The target is an HMA domain-containing protein: METLDHIHVFKTNLGLVCPNCEVHKLLDALDEISDWNVDCEDVDCVLRVVSEKLRPTTIINIIKSFGYECAELQ

The starting binder was a nanobody, numbered sequentially like the target: QVQLVESGGGLAQAGGSLRLSCAASGRISLTIYTAWFRQPPGKEREFVAAGFRFDGDTYYADSVKGRFTISRDNAKNTVYLQMNSLKPEDTAVYYCAANTRGSPDYEYYYDYWGQGTQVTVSS

Predicted structure:
């Protein structure tokens, strides 16, 4: 029962500009992320990241490094 | 394109310390790890230490663990390698490298490399 602990969900303002080439490229390039997606039709632009190793705060730092907002959804 | 410039190499006595710097410039937004590799005389280049750009995670080769410390100054886009308790076997050319994908310690994933700085440790 470990798969649910590896799914991290965030409210963002990534918007319909996802695929932003840089943030998309970075998320695809991290071996620590096994899967990710953004629900661009959600008003919260929900980002889902599947990772065993990355903590939510680290994912927030990644997203913020591109100038976006990002906060954990529980 | 990412440019990396090492500095701080030189001569040290066994038991001494040196601090290496790696200043990064250019398109650093996609870099993930910044690492130090070293090539001892007559040997293959080997991993020394790496830092993850987005948090404080660090990785060390067993041979330097507890003696070397990697750190980062995000305002200056500079990564440091503090080398303490130096041994003659630490003598090598030290390279700074950055990757845009993959793992922290696998040399094949590092696409950007500095020119190297010589560290020589005498007994």
């Amino acid at each position: 029962m470990e798969t649910l602990d590896h799914i991290h969900v965030f409210k963002t303002n990534l918007g319909l500009v996802c695929p932003n080439c840089e943030v998309h490229k970075l998320l695809d390039a991290l071996d620590e992320i096994s899967d990710w997606n953004v629900d661009c039709e959600d008003v919260d632009c929900v980002l889902r990241v599947v990772s065993e190793k990355l903590r939510p705060t680290t994912i927030i730092n990644i997203i913020k490094s591109f100038g976006y907002e990002c906060a954990e959804l529980q | 394109q990412v440019q990396l410039v090492e500095s701080g190499g030189g001569l040290a006595q066994a038991g001494g310390s040196l601090r290496l710097s790696c200043a990064a410039s250019g398109r650093i937004s996609l870099t993930i790890y910044t690492a130090w590799f070293r090539q001892p005389p007559g040997k293959e280049r080997e991993f020394v230490a790496a830092g993850f750009r987005f948090d404080g995670d660090t990785y060390y080769a067993d041979s330097v663990k507890g003696r070397f410390t990697i750190s980062r100054d995000n305002a200056k886009n500079t990564v440091y390698l503090q080398m303490n308790s130096l041994k003659p076997e630490d003598t090598a050319v030290y390279y700074c490298a950055a990757n845009t994908r993959g793992s922290p310690d696998y040399e094949y994933y590092y696409d950007y490399w500095g020119q190297g700085t010589q560290v020589t440790v005498s007994s």

Nothing here was measured; every structure and outcome is a computed prediction.

## Candidate 1: S103K

Once S103K was made, the predicted interaction with the target was about the same. Binder S103, in CDR3, only grazed target D31, and lysine did likewise, forming no salt bridge despite its opposite charge. The starting design remained the running best.

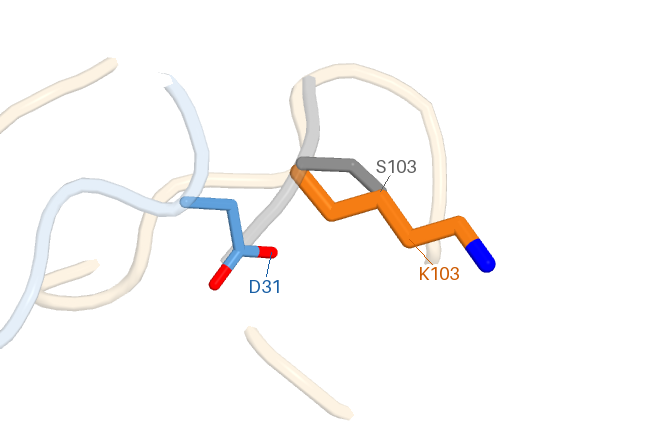
S103K beside target D31, with the old side chain gray, the new one orange and the target blue. Dashes in these pictures mark polar contacts in a single prediction; the text goes by what most predictions agree on, which may be fewer bonds.

## Candidate 2: F54Q/D55E

The F54Q/D55E mutations severely compromised predicted affinity. In CDR2, binder F54 had rested against target L26, I62 and S65, with a backbone hydrogen bond to N61, while binder D55 hydrogen-bonded to target T58. The candidate could not be placed reliably. Losing an aromatic ring from a largely hydrophobic patch is a plausible cause, although the longer acid may also have contributed.

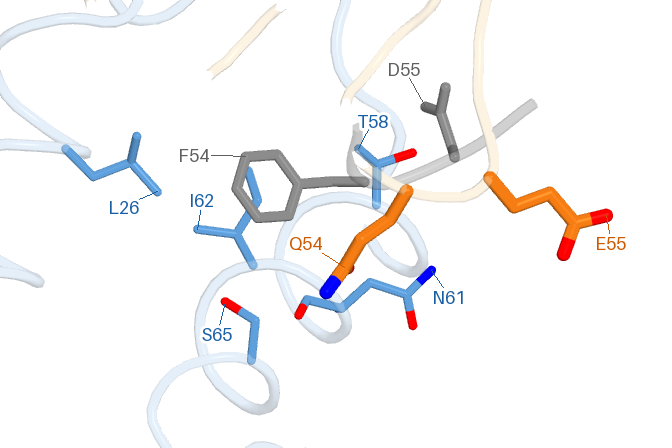
F54Q/D55E overlaid on the earlier pose, with target L26, T58, N61, I62 and S65.

## Candidate 3: I32Y/Y109H

The predicted consequence of I32Y/Y109H was weakened binding. Binder I32, in CDR1, had nestled against target L26, A29 and L30, whereas binder Y109 had no steady contact. No dependable complex emerged. Tyrosine may be too bulky for this spot, but its effect was not isolated.

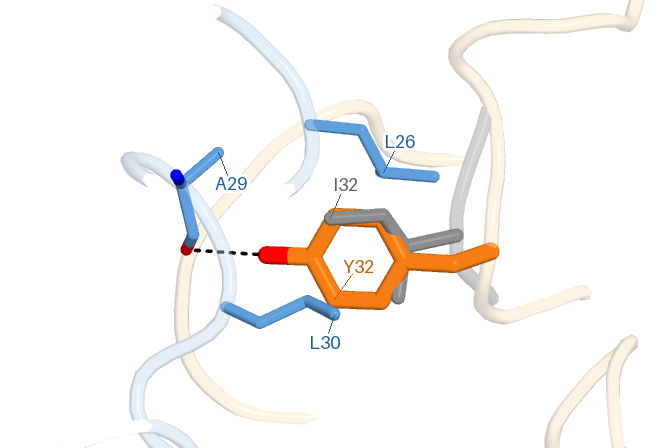
I32Y with target L26, A29 and L30.

## Candidate 4: R27Q/F52V

Following R27Q/F52V, the binder was predicted to bind far more weakly, and its placement became uncertain. Binder R27 had formed a salt bridge with target E22, and binder F52 had covered target L30, L54 and T58. Losing the charge, the broad ring or both could explain the result.

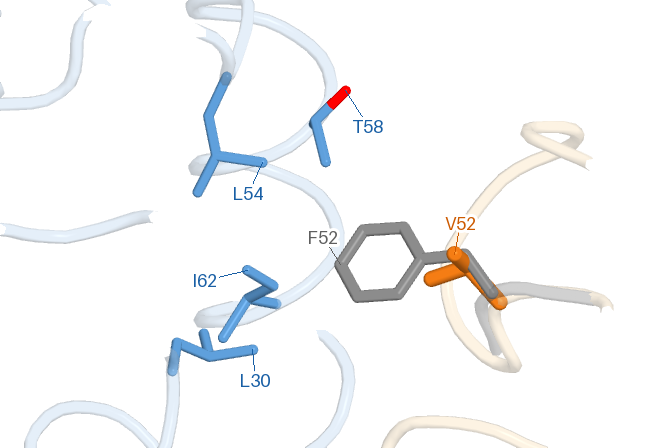
F52V overlaid on the earlier pose, with target L30, L54, T58 and I62.

## Candidate 5: F54Y/T100M

Once F54Y/T100M was made, the modelled interaction was badly undermined, leaving no well-defined pose. Binder T100 had only brushed target A29, so suspicion falls more on F54Y, which added a polar hydroxyl to the ring lying against target L26 and I62. A cost from methionine cannot be excluded.

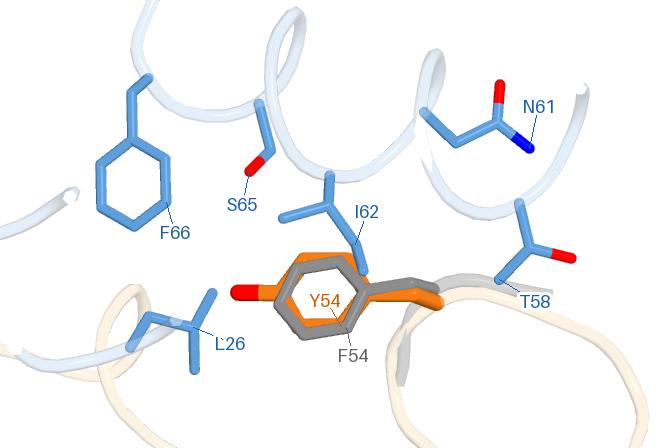
F54Y with target L26, T58, N61, I62, S65 and F66.

## Candidate 6: I32V

The I32V mutation compromised predicted affinity. Isoleucine had reached target L26, A29 and L30; valine, one carbon smaller, kept only target L30. This single change suggests that hydrophobic character is not enough at binder position 32, where the side chain must also fit the space.

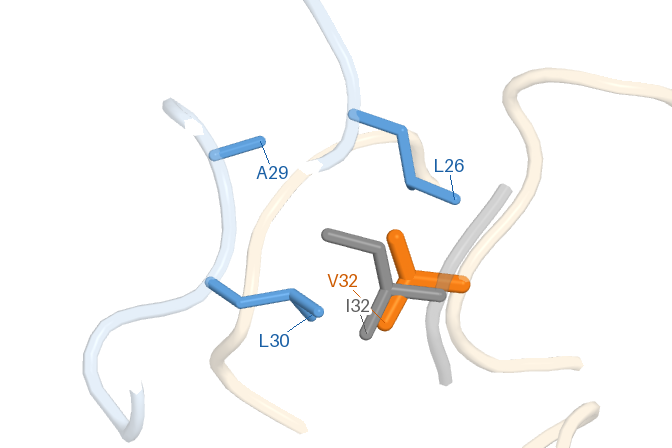
I32V with target L26, A29 and L30.

## Candidate 7: S29T/L30F

The computed consequence of S29T/L30F was weaker binding. Binder S29 had hydrogen-bonded to target E22, but threonine merely skimmed target E22 and F66. Binder L30 had leaned on target E22, K25 and F66, and phenylalanine lost the last of these. Each mutation kept the general chemistry yet gave up a contact, so shape probably matters in this part of CDR1.

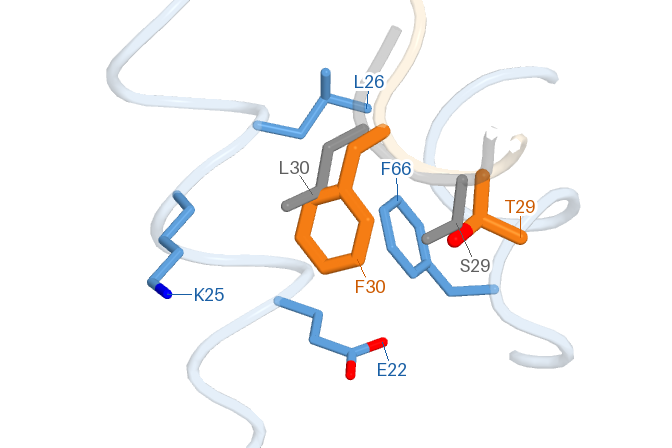
S29T/L30F with target E22, K25, L26 and F66.

## Candidate 8: F52G/D55N

Following F52G/D55N, the binder was expected to bind much more weakly, with no reliable orientation. Glycine removed the ring that had met target L30 and L54, and may have loosened CDR2. Asparagine removed the charge from the hydrogen-bond partner of target T58. Either could have been costly.

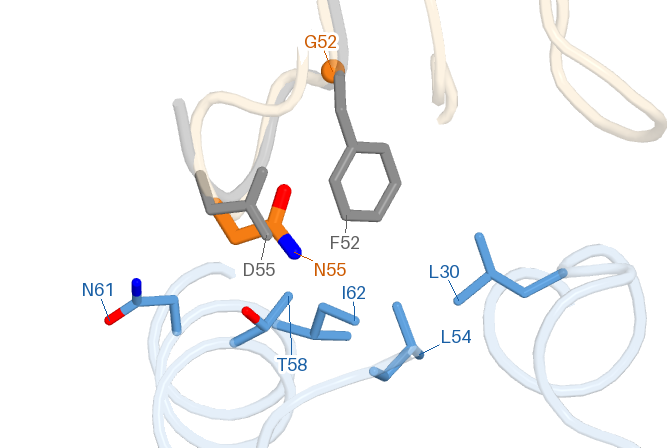
F52G/D55N overlaid on the earlier pose, with target L30, L54, T58, N61 and I62.

## Candidate 9: T100I

Once T100I was made, the predicted interaction was roughly preserved. Isoleucine, like threonine, hardly reached target A29, so its extra hydrophobic surface apparently found little use. Elsewhere, binder R27 now lay near the similarly charged target K25. The mutation was not kept.

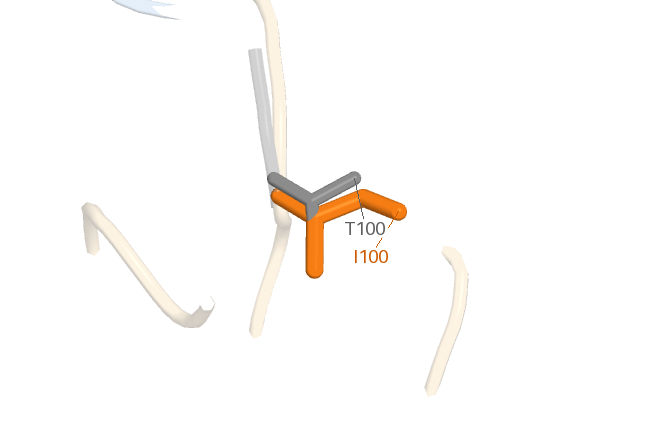
T100I, with no target residue close enough to draw.

## Candidate 10: Y33G

The Y33G mutation sharply reduced predicted affinity. Binder Y33 had hydrogen-bonded to target E32, and with glycine there the complex could not be modelled with confidence. Beyond supplying that bond, the large ring may have helped hold the binding loops in shape.

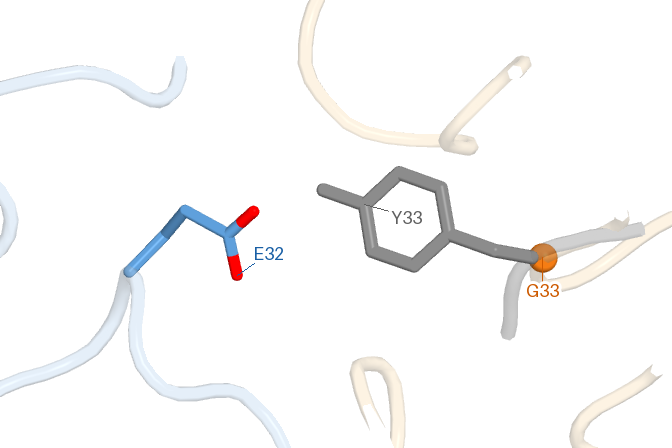
Y33G overlaid on the earlier pose, with target E32.

## Candidate 11: G102S

The predicted consequence of G102S was strengthened binding. Binder G102 had offered a backbone-to-backbone hydrogen bond with target A29. Serine settled against target L30 and D31 and hydrogen-bonded to the D31 backbone and to E32, suggesting that a small hydroxyl suits this acidic target loop. Binder Y33 lost its bond to target E32, so that bond was evidently replaceable. This candidate became the running best.

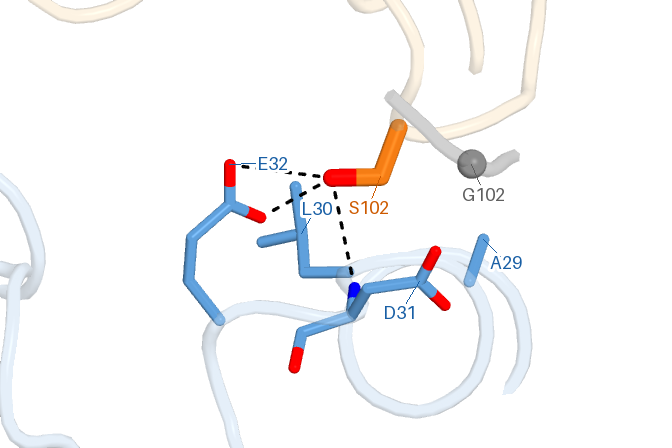
G102S with target A29, L30, D31 and E32.

## Candidate 12: S29L/S102G

Following S29L/S102G, the binder was predicted to bind more weakly than the new running best. Binder L29 retained serine's contact with target F66 but lost the hydrogen bond to E22. Binder G102 only brushed target A29 and D31, although binder Y33 regained its bond to target E32. Undoing G102S could explain the decline by itself, leaving the cost of S29L uncertain.

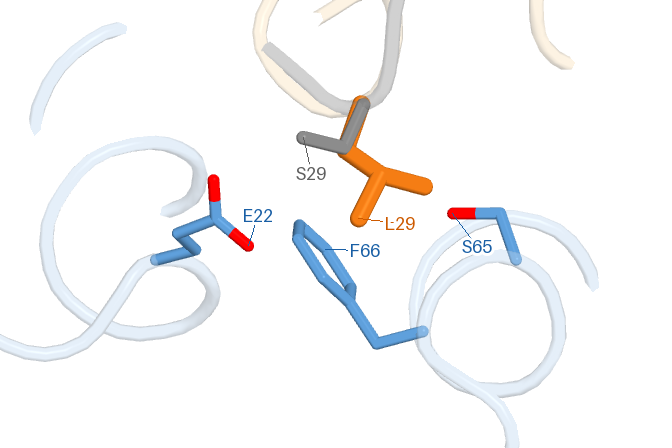
S29L with target E22, S65 and F66.

## Candidate 13: I32T/S102N

Once I32T/S102N was made, the computed interaction was greatly undermined. The smaller, more polar binder T32 scarcely met target L26 and L30, echoing I32V. Binder N102 touched and hydrogen-bonded to target D31 but lacked serine's contacts with target L30 and E32. Both losses may have contributed.

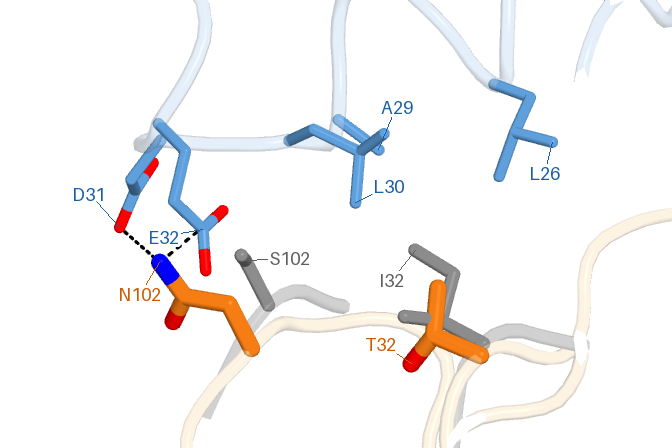
I32T/S102N with target L26, A29, L30, D31 and E32.

## Candidate 14: I32L/F54Y

The I32L/F54Y mutations heavily compromised predicted affinity, and no trustworthy pose remained. Leucine changed the branching of the side chain facing target L26 and L30, while tyrosine again added a hydroxyl to the ring beside target L26 and I62. Both candidates carrying F54Y fared very poorly, which implicates it without isolating it.

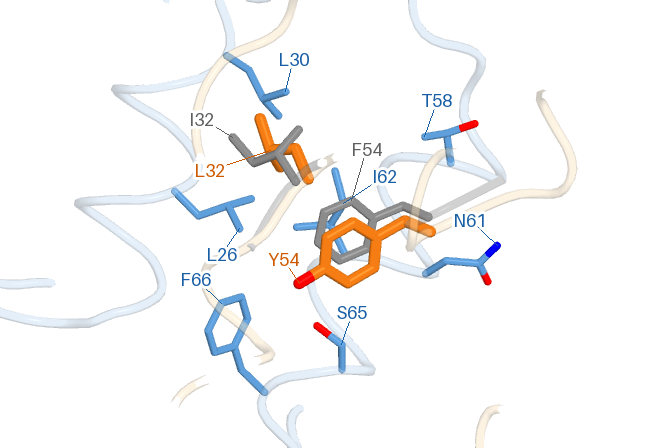
I32L/F54Y with target residues including L26, L30, N61, I62 and S65.

## Candidate 15: S29E/F54R

The modelled consequence of S29E/F54R was far weaker binding, with no settled arrangement on the target. Glutamate put a negative charge where binder S29 had bonded to the acidic target E22. Arginine put a positive charge where binder F54 had met the hydrophobic target L26 and I62. Repulsion and the cost of burying a charge are both plausible causes.

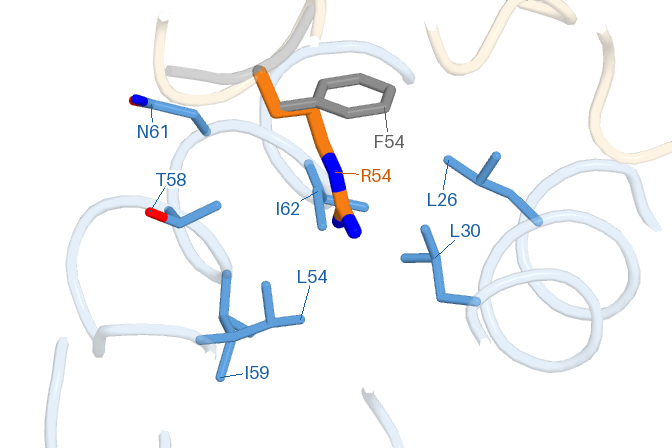
F54R overlaid on the earlier pose, with target residues including L26, L30, N61 and I62.

## Candidate 16: T100E/D105L

Following T100E/D105L, the binder was predicted to bind more strongly. Binder E100 only grazed target A29, as threonine had, and neither aspartate nor leucine at binder position 105 made a lasting contact. The contacts do not explain this gain, and neither mutation can be credited alone. Both joined G102S in the running best.

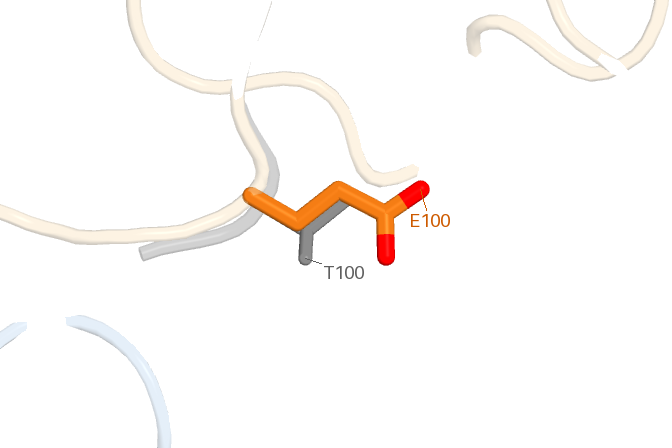
T100E, with no target residue near enough to show.

## Candidate 17: D55E/S102Y

Once D55E/S102Y was made, the predicted interaction was severely undermined, and the pose became unreliable. Binder S102 had been hydrogen-bonding to target E32 and the backbone of target A29 and D31, in a space probably too tight for tyrosine. Lengthening binder D55 may also have disturbed its bond to target T58.

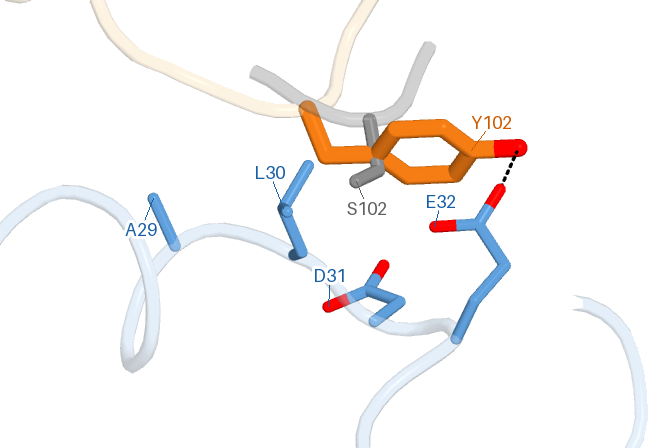
S102Y with target A29, L30, D31 and E32.

## Candidate 18: G56D/D57T

The G56D/D57T mutations boosted predicted affinity. Binder G56 had made no steady contact, whereas D56 formed a salt bridge with target R55. Binder position 57 had no stable partner before or after. In effect, the pair moved an acid one step along CDR2 to meet a basic residue. That probably explains the gain, although D57T may have helped, and both were kept.

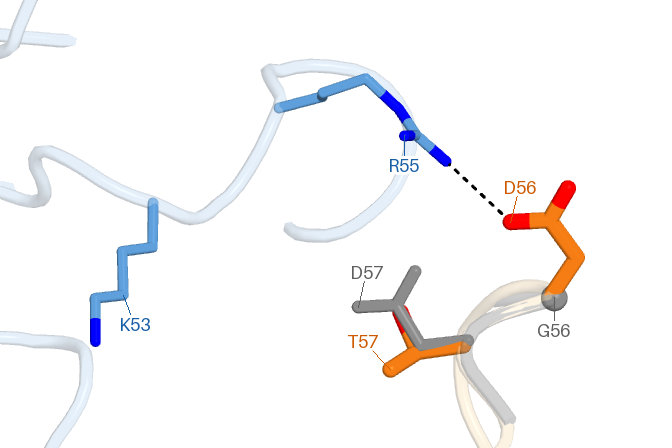
G56D/D57T with target K53 and R55.

## The resulting design

The overall best combined G56D/D57T/T100E/G102S/D105L. Its interface was modelled with confidence, and its predicted binding was far better than that of the starting design.

Its sequence was: QVQLVESGGGLAQAGGSLRLSCAASGRISLTIYTAWFRQPPGKEREFVAAGFRFDDTTYYADSVKGRFTISRDNAKNTVYLQMNSLKPEDTAVYYCAANERSSPLYEYYYDYWGQGTQVTVSS

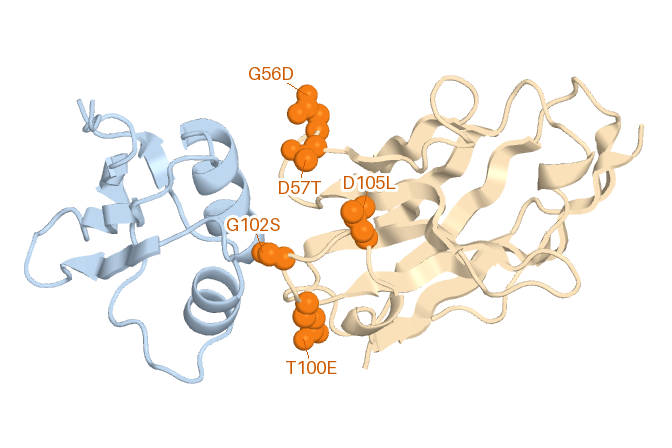
The whole final complex, with the target pale blue, the binder pale orange and side chains that differ from the start as orange spheres.

## What this target wants from a binder

The predictions favor well-fitted hydrophobic side chains over target L26, L30, L54 and I62, supplied by binder I32, F52 and F54. The evidence is cleanest at position 32, where even valine fell short. Every candidate that altered either phenylalanine fared far worse, although each carried a second mutation.

Around that patch, the predictions favor matched polar partners. Target E22 takes a salt bridge from binder R27 and a hydrogen bond from binder S29, with binder L30 packed alongside. The target loop at D31 and E32 suits a small hydrogen-bonding serine at binder position 102. Target R55 suits acids: binder D55 and D56 both formed salt bridges with it in the final design, and D55 also bonded to target T58. Binder E100 and L105 were favored as a pair, for reasons that remain unclear.

The predictions argue against shrinking the central hydrophobic residues or making them polar or charged, and against reducing binder Y33 to glycine. More tentatively, they disfavor bulk at binder positions 32 and 102 and an acid facing target E22.